The target was a T9SS type A sorting domain-containing protein from Reichenbachiella sp.

Target sequence: QTLHLKPEASMMGAIQVYIFKESGKIVETTTLHKTYLTQVFEIDVQNLNRGLYFVKMINDNTTATFKISKE

Starting minibinder: QIKIVEVDINEKDGEKVKLDEKQIENYSDSANGLIFKSVMIYDDNKELGKDYLRKAYALVKARYEKEGDKDEDIKDQLSSLNTLYKNFILA

Folding the sequences together gives this model.
């Protein structure tokens, strides 16, 4: 199973990604490098248990946070 | 305003969320909890985010000084904190 991240067009360059359990524990940290506007990244999440997670993406002064559900 | 990009896991779309200060206070004050709170609130309240991060750093540093670098969880927490400190405090 794979998490697909398509950072907004304005998020170019290095993007810090944090995945948290709903409880707040960090389960994944990585850096993505976006080099073109429509780029999509894949993160392997096979090892994550079922449940709710927060995904935070940070690029310079821009951030986005998502709540996701793994079945 | 931050625009969403596609987020998909197990065929469910991600929901864009924003946690406010009241919601954040319900999370743990463990090192991991403080890191989470820092990251989630920084955009809305930079000083509160920095405060959470400094507290998390102090906890992890104190634990590292007691247990050394043999604990892989502490090493991972410290690495994450160094990155966040650079991004939030030193930037």
């Amino acid at each position: 199973q794979t998490l697909h991240l398509k950072p907004e067009a304005s998020m170019m360059g290095a993007i810090q990604v944090y995945i948290f359990k709903e409880s707040g524990k960090i389960v994944e940290t990585t850096t993505l490098h976006k080099t073109y506007l429509t780029q999509v990244f894949e993160i392997d999440v096979q090892n994550l248990n079922r449940g709710l997670y927060f995904v935070k993406m940070i690029n310079d002064n821009t951030t986005a946070t998502f709540k996701i559900s793994k079945e | 305003q931050i625009k969403i990009v596609e987020v998909d896991i197990n065929e469910k779309d991600g929901e864009k969320v924003k946690l406010d200060e009241k919601q954040i206070e319900n999370y743990s004050d463990s090192a991991n909890g403080l890191i989470f709170k820092s990251v989630m609130i920084y955009d809305d309240n930079k000083e509160l985010g920095k405060d959470y991060l400094r507290k998390a750093y102090a906890l992890v540093k104190a634990r590292y000084e007691k247990e050394g670098d043999k604990d892989e969880d502490i090493k991972d927490q410290l690495s994450s904190l160094n990155t966040l400190y650079k991004n939030f405090i030193l930037a």

All structures and effects on binding were computed predictions, not measurements.

Trial 1 tested F36L, which ranked far lower than the starting design. In the binder's second helix, F36 had rested against target F20, G24 and F54, whereas the variant could not be placed on the target with confidence. Leucine is hydrophobic but smaller and not flat, so this aromatic patch probably needed more than a merely nonpolar partner. The starting design remained the current lead.

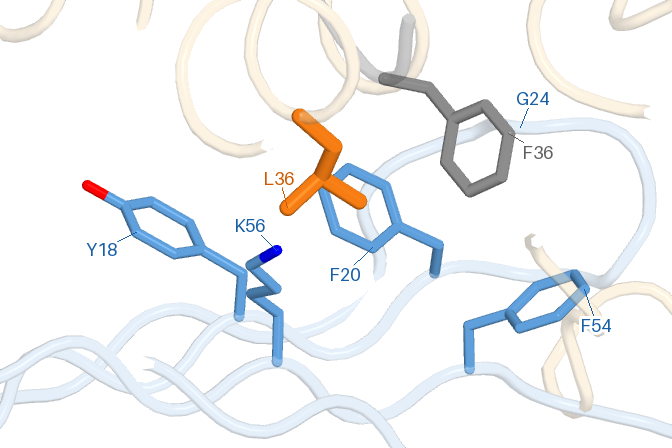
Binder F36L, overlaid on the earlier pose, with the old side chain in gray, the new one in orange and target residues including F20, G24 and F54 in blue. Dashes in these pictures mark polar contacts in a single prediction; the discussion ignores those that don't recur across predictions.

Trial 2 combined V17L with F36L and scored far below the current lead. Binder loop residue V17 had touched target F54, T65, F66 and K67, with a backbone hydrogen bond to T65. Again no reliable pose emerged. Since F36L alone had done the same, the effect of V17L could not be read.

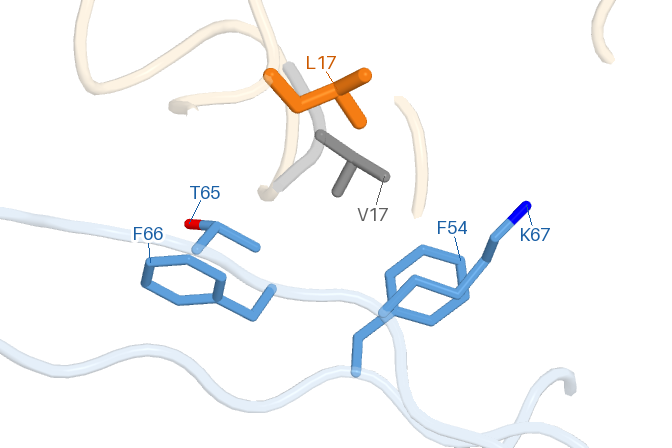
Binder V17L with target F54, T65, F66 and K67.

In trial 3, I2T and N32E left the ranking about where it was and were not kept. Binder I2 had leaned on target A64, while threonine found no stable partner. Binder position 32 touched target K25 before and after, and its new negative charge formed no salt bridge.

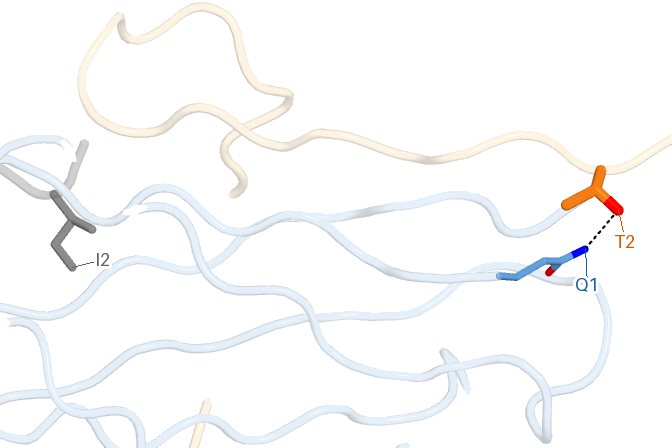
Binder I2T with target Q1, the old binder overlaid on the new pose.

Trial 4 paired N32L with F36H, for a large predicted loss. Binder N32 had lain against target K25 and binder F36 against the aromatic patch, but the variant had no dependable placement. Histidine's smaller, more polar ring plausibly suited that patch poorly, although N32L could have contributed.

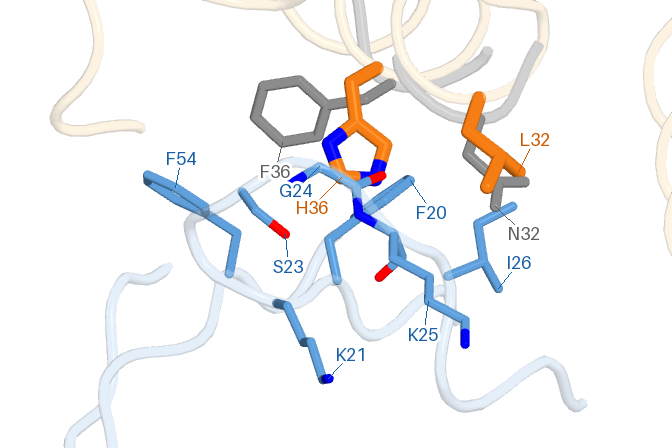
Binder F36H and N32L, overlaid on the earlier pose, with target residues including F20, K25 and F54.

Trial 5, with N10L and Y27D, underperformed heavily in silico. Both positions lay in binder loops, where N10 had no lasting contact and Y27 met target S23. Trading an aromatic ring for a short acid may have removed useful packing, but the variant's pose was too uncertain to interpret, and neither swap was isolated.

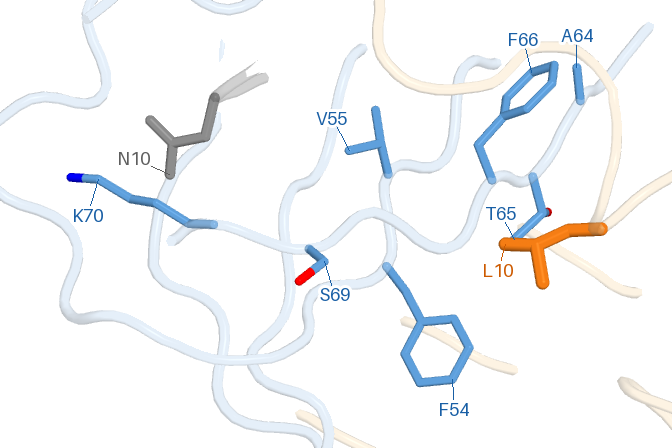
Binder N10L, overlaid on the earlier pose, with target residues including F66, S69 and K70.

Trial 6 introduced E6W in the binder's first strand and scored about level with the current lead. Glutamate had only grazed target H4, and tryptophan made no persistent contact, so the added bulk apparently went unused. The swap was dropped.

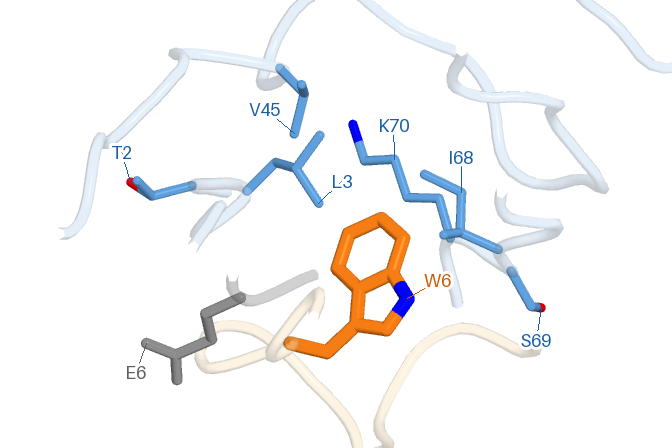
Binder E6W with target residues including T2, L3 and I68, the old binder overlaid on the new pose.

Trial 7 combined V5S with N32D, ranked far higher and became the current lead. The pose shifted. Binder loop residue V5 had lacked a stable contact, while serine lightly brushed target K6 and F66. Binder D32 kept the contact with target K25 and added a salt bridge to it. Elsewhere, binder E6 reached target K6 and E8, despite sharing the latter's charge, while binder V17 left target K67 and binder F88 left target I58. This trial alone could not assign the gain to either swap.

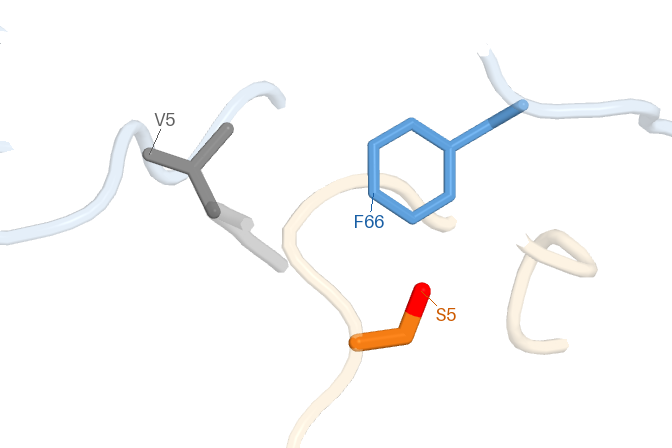
Binder V5S with target F66, the old binder overlaid on the new pose.

In trial 8, L19M with I35W was strongly disfavored by the calculation. Binder loop position 19 still touched target F54. In the binder's second helix, I35 had skimmed target F20, and tryptophan instead lay against target I26 and T29. However, binder E6 lost target K6 and M57, and binder D8 lost a salt bridge to target K6. The bulky ring may have disturbed the seating of that strand, though L19M could not be excluded.

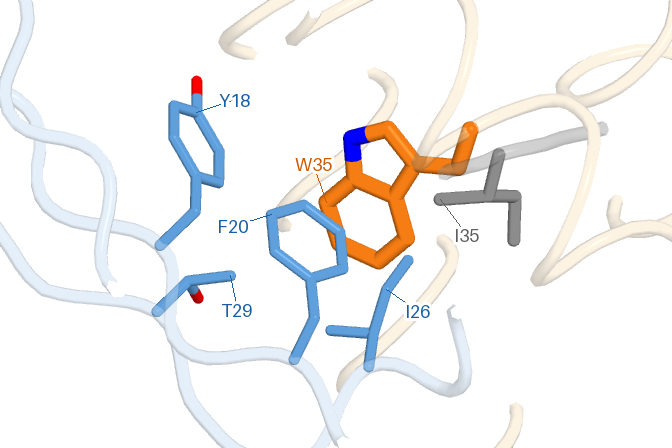
Binder I35W with target Y18, F20, I26 and T29.

Trial 9 brought in I4D and S80V, a predicted gain, and both were carried forward. In the binder's fourth helix, S80 had scarcely reached target I26 and T29, whereas valine settled against both, a reasonable match for their branched side chains. Binder position 4 went from no stable contact to glancing ones with target K6 and E8. Binder I2 also gained contact with target E8 and a backbone hydrogen bond with target A9, and binder S5 bonded to the backbone of target E8. Either swap, or both, could have been responsible.

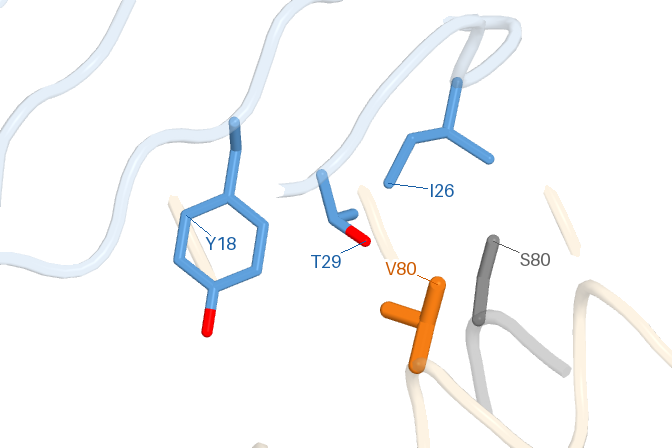
Binder S80V with target Y18, I26 and T29.

Trial 10 tested N10D with M40I and scored below the current lead. Binder position 10 retained its contacts with target Q1 and T2. In the binder's second helix, M40 had spread across target F20, F54, K56 and T65, but isoleucine made only a backbone hydrogen bond to K56. The shorter, branched side chain probably lacked methionine's reach, making M40I the likelier cause.

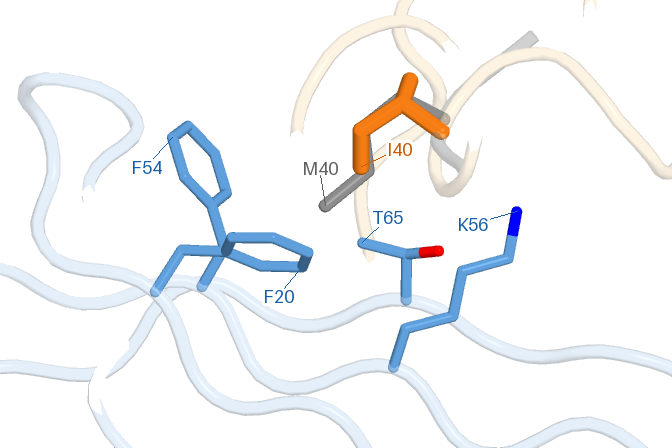
Binder M40I with target F20, F54, K56 and T65.

Trial 11, E6A, made no appreciable difference to the ranking and was not kept. Alanine preserved both the packing and the backbone hydrogen bond with target K6, suggesting that this strand position worked mainly through its main chain.

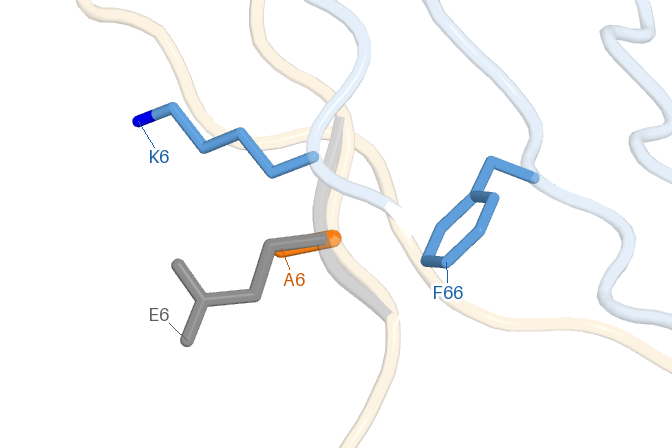
Binder E6A with target K6 and F66.

In trial 12, K3T and D4R ranked alongside the current lead, which stayed in place. Before and after, these binder loop residues only brushed the target, position 3 at E8 and position 4 at K6 and E8. Tolerance of a charge reversal suggested that the acid at position 4 mattered little.

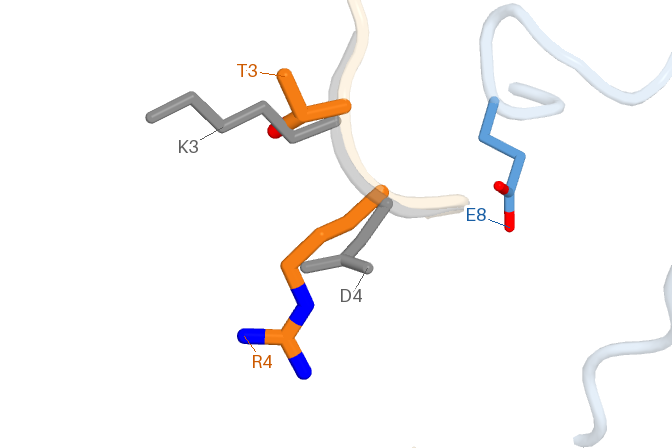
Binder D4R and K3T with target E8.

Trial 13 paired I2P with I9L and was roughly neutral in silico, so neither was retained. Proline kept the backbone hydrogen bond with target A9, while its packing moved from target E8 and T38 to A9 and L37. In the binder strand, leucine kept target K70 and exchanged I68 for T2 and L3. Both sites seemed to accept another nonpolar shape.

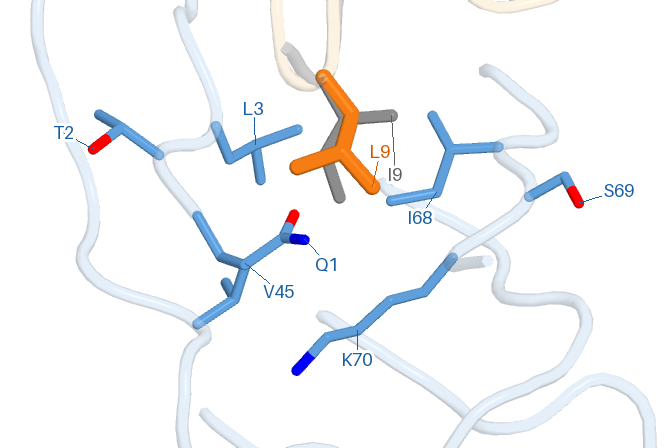
Binder I9L with target residues including T2, L3, I68 and K70.

Trial 14 tested D32E, which scored about the same as the current lead and was set aside. Glutamate touched target G24 and K25 but lacked aspartate's salt bridge to K25. Binder N87 gained a hydrogen bond to target Y18, and binder M40 lost its packing against target K56. The salt bridge thus appeared dispensable, or easily offset.

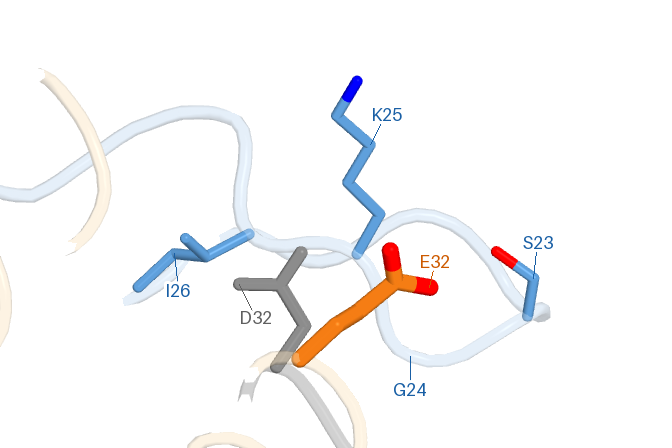
Binder D32E with target S23, G24, K25 and I26.

Trial 15 made the reverse swap S5V and ranked lower. In the current lead, binder S5 sat against target P7 and F66 and hydrogen-bonded to target E8, including its backbone. Valine, which has no hydroxyl, merely grazed target K6. The backbone bond from binder I2 to target A9 also disappeared, as did the packing of binder E6 and the salt bridge of binder D8 with target K6. Serine probably helped seat this whole segment, which supported a role for V5S in trial 7.

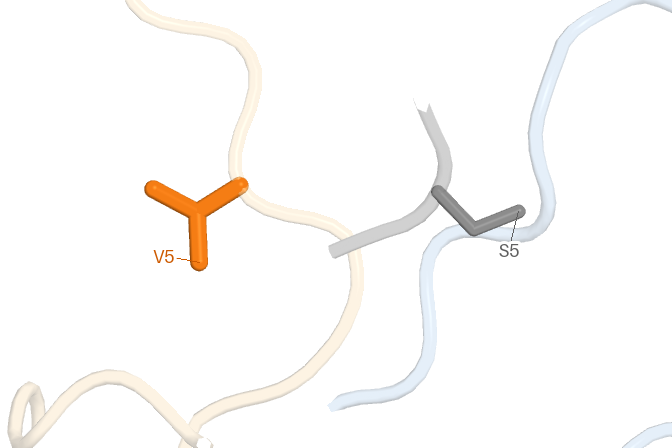
Binder S5V, the old binder overlaid on the new pose, with no target residue near enough to draw.

Trial 16 combined V39D and D43W in the second helix, giving a large predicted loss. Binder V39 had rested on target Y18 and F20, while aspartate turned to a salt bridge with target K56 and a hydrogen bond to target T65. Binder W43 still touched target T63 but lost D43's hydrogen bond to it and salt bridge to K56. Binder L19 also left target F54, and binder Y27 left target E22 and G24. A charge beside the aromatic patch may have cost more than its new bonds repaid, though the swaps were not separated.

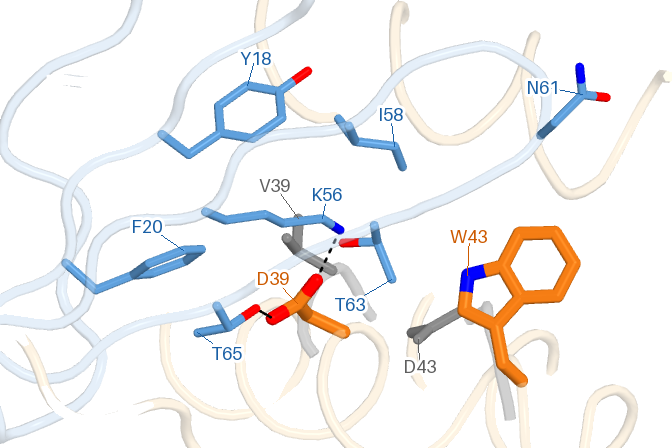
Binder V39D and D43W with target residues including Y18, F20, K56 and T63.

In trial 17, D43H outperformed the current lead in silico and replaced it. Histidine gave up the salt bridge to target K56 and the hydrogen bond to target T63, and lay against target I58 as well as T63. A modest ring reaching nonpolar I58 apparently suited this site better than an acid. The tryptophan of trial 16 had not made that contact.

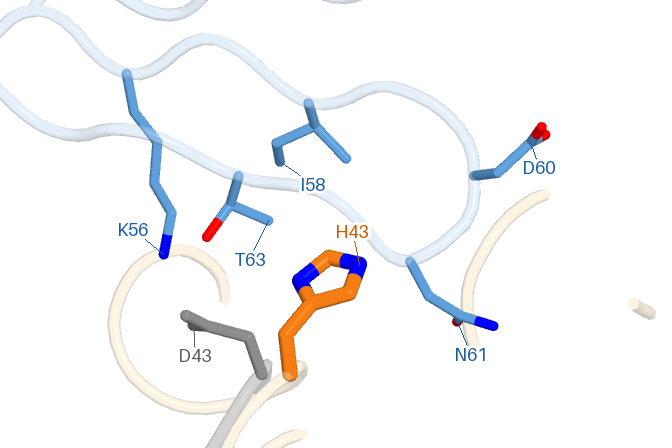
Binder D43H with target residues including K56, I58 and T63.

Trial 18, with D4K and D8H, was disfavored by the calculation. Binder position 4 lost its faint contacts. In the binder strand, H8 kept the packing and backbone bond with target H4 but lost D8's additional hydrogen bond to H4 and salt bridge to target K6. Binder I2 also lost its bond to target A9, and binder S5 lost its hold on target P7 and the E8 backbone. Because position 4 had tolerated arginine, D8H seemed the likelier cause.

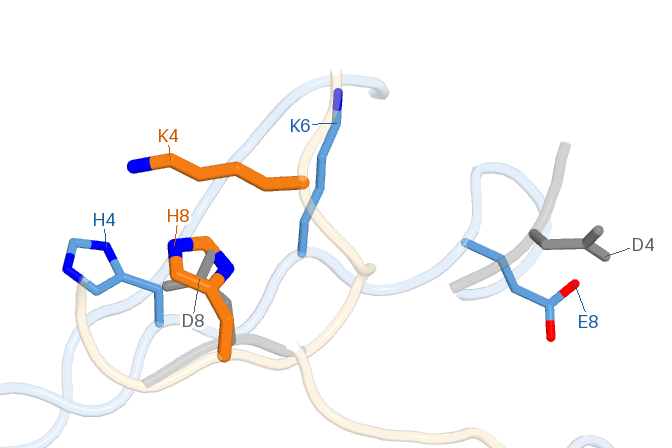
Binder D8H and D4K with target H4, K6 and E8.

The best design overall came from trial 17 and carried I4D, V5S, N32D, D43H and S80V. It ranked far higher than the start, with a confidently predicted interface.

Final sequence: QIKDSEVDINEKDGEKVKLDEKQIENYSDSADGLIFKSVMIYHDNKELGKDYLRKAYALVKARYEKEGDKDEDIKDQLSVLNTLYKNFILA

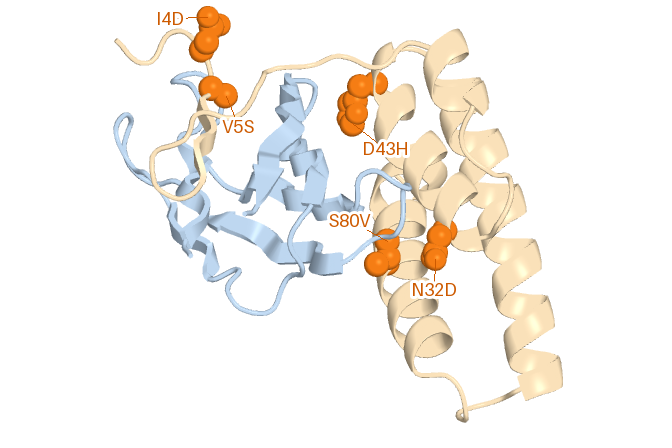
The final complex, with the target in pale blue, the binder in pale orange and side chains differing from the start as orange spheres.

Taken together, the predictions favored a binder that covered target Y18, F20 and F54 with nonpolar helix residues. Phenylalanine at binder position 36 had the clearest support, and paired swaps also pointed to valine at 39 and a long, flexible methionine at 40. At the edges, the calculation preferred histidine at 43 against target I58 and T63, and possibly valine at 80 against target I26. Binder V17, L19 and Y27 supplied the surrounding loop contacts.

The predictions also favored a binder segment, from position 6 to 10, pairing its backbone with target T2, H4 and K6, supported by a hydrogen-bonding serine at 5 and probably an acid at 8. Binder positions 2, 3, 4, 6, 9 and 32 tolerated some variation, and a salt bridge was no guarantee of a predicted gain. The changes to avoid were a smaller side chain at 36 and valine at 5, along with, less certainly, aspartate at 27 or 39, tryptophan at 35 and isoleucine at 40.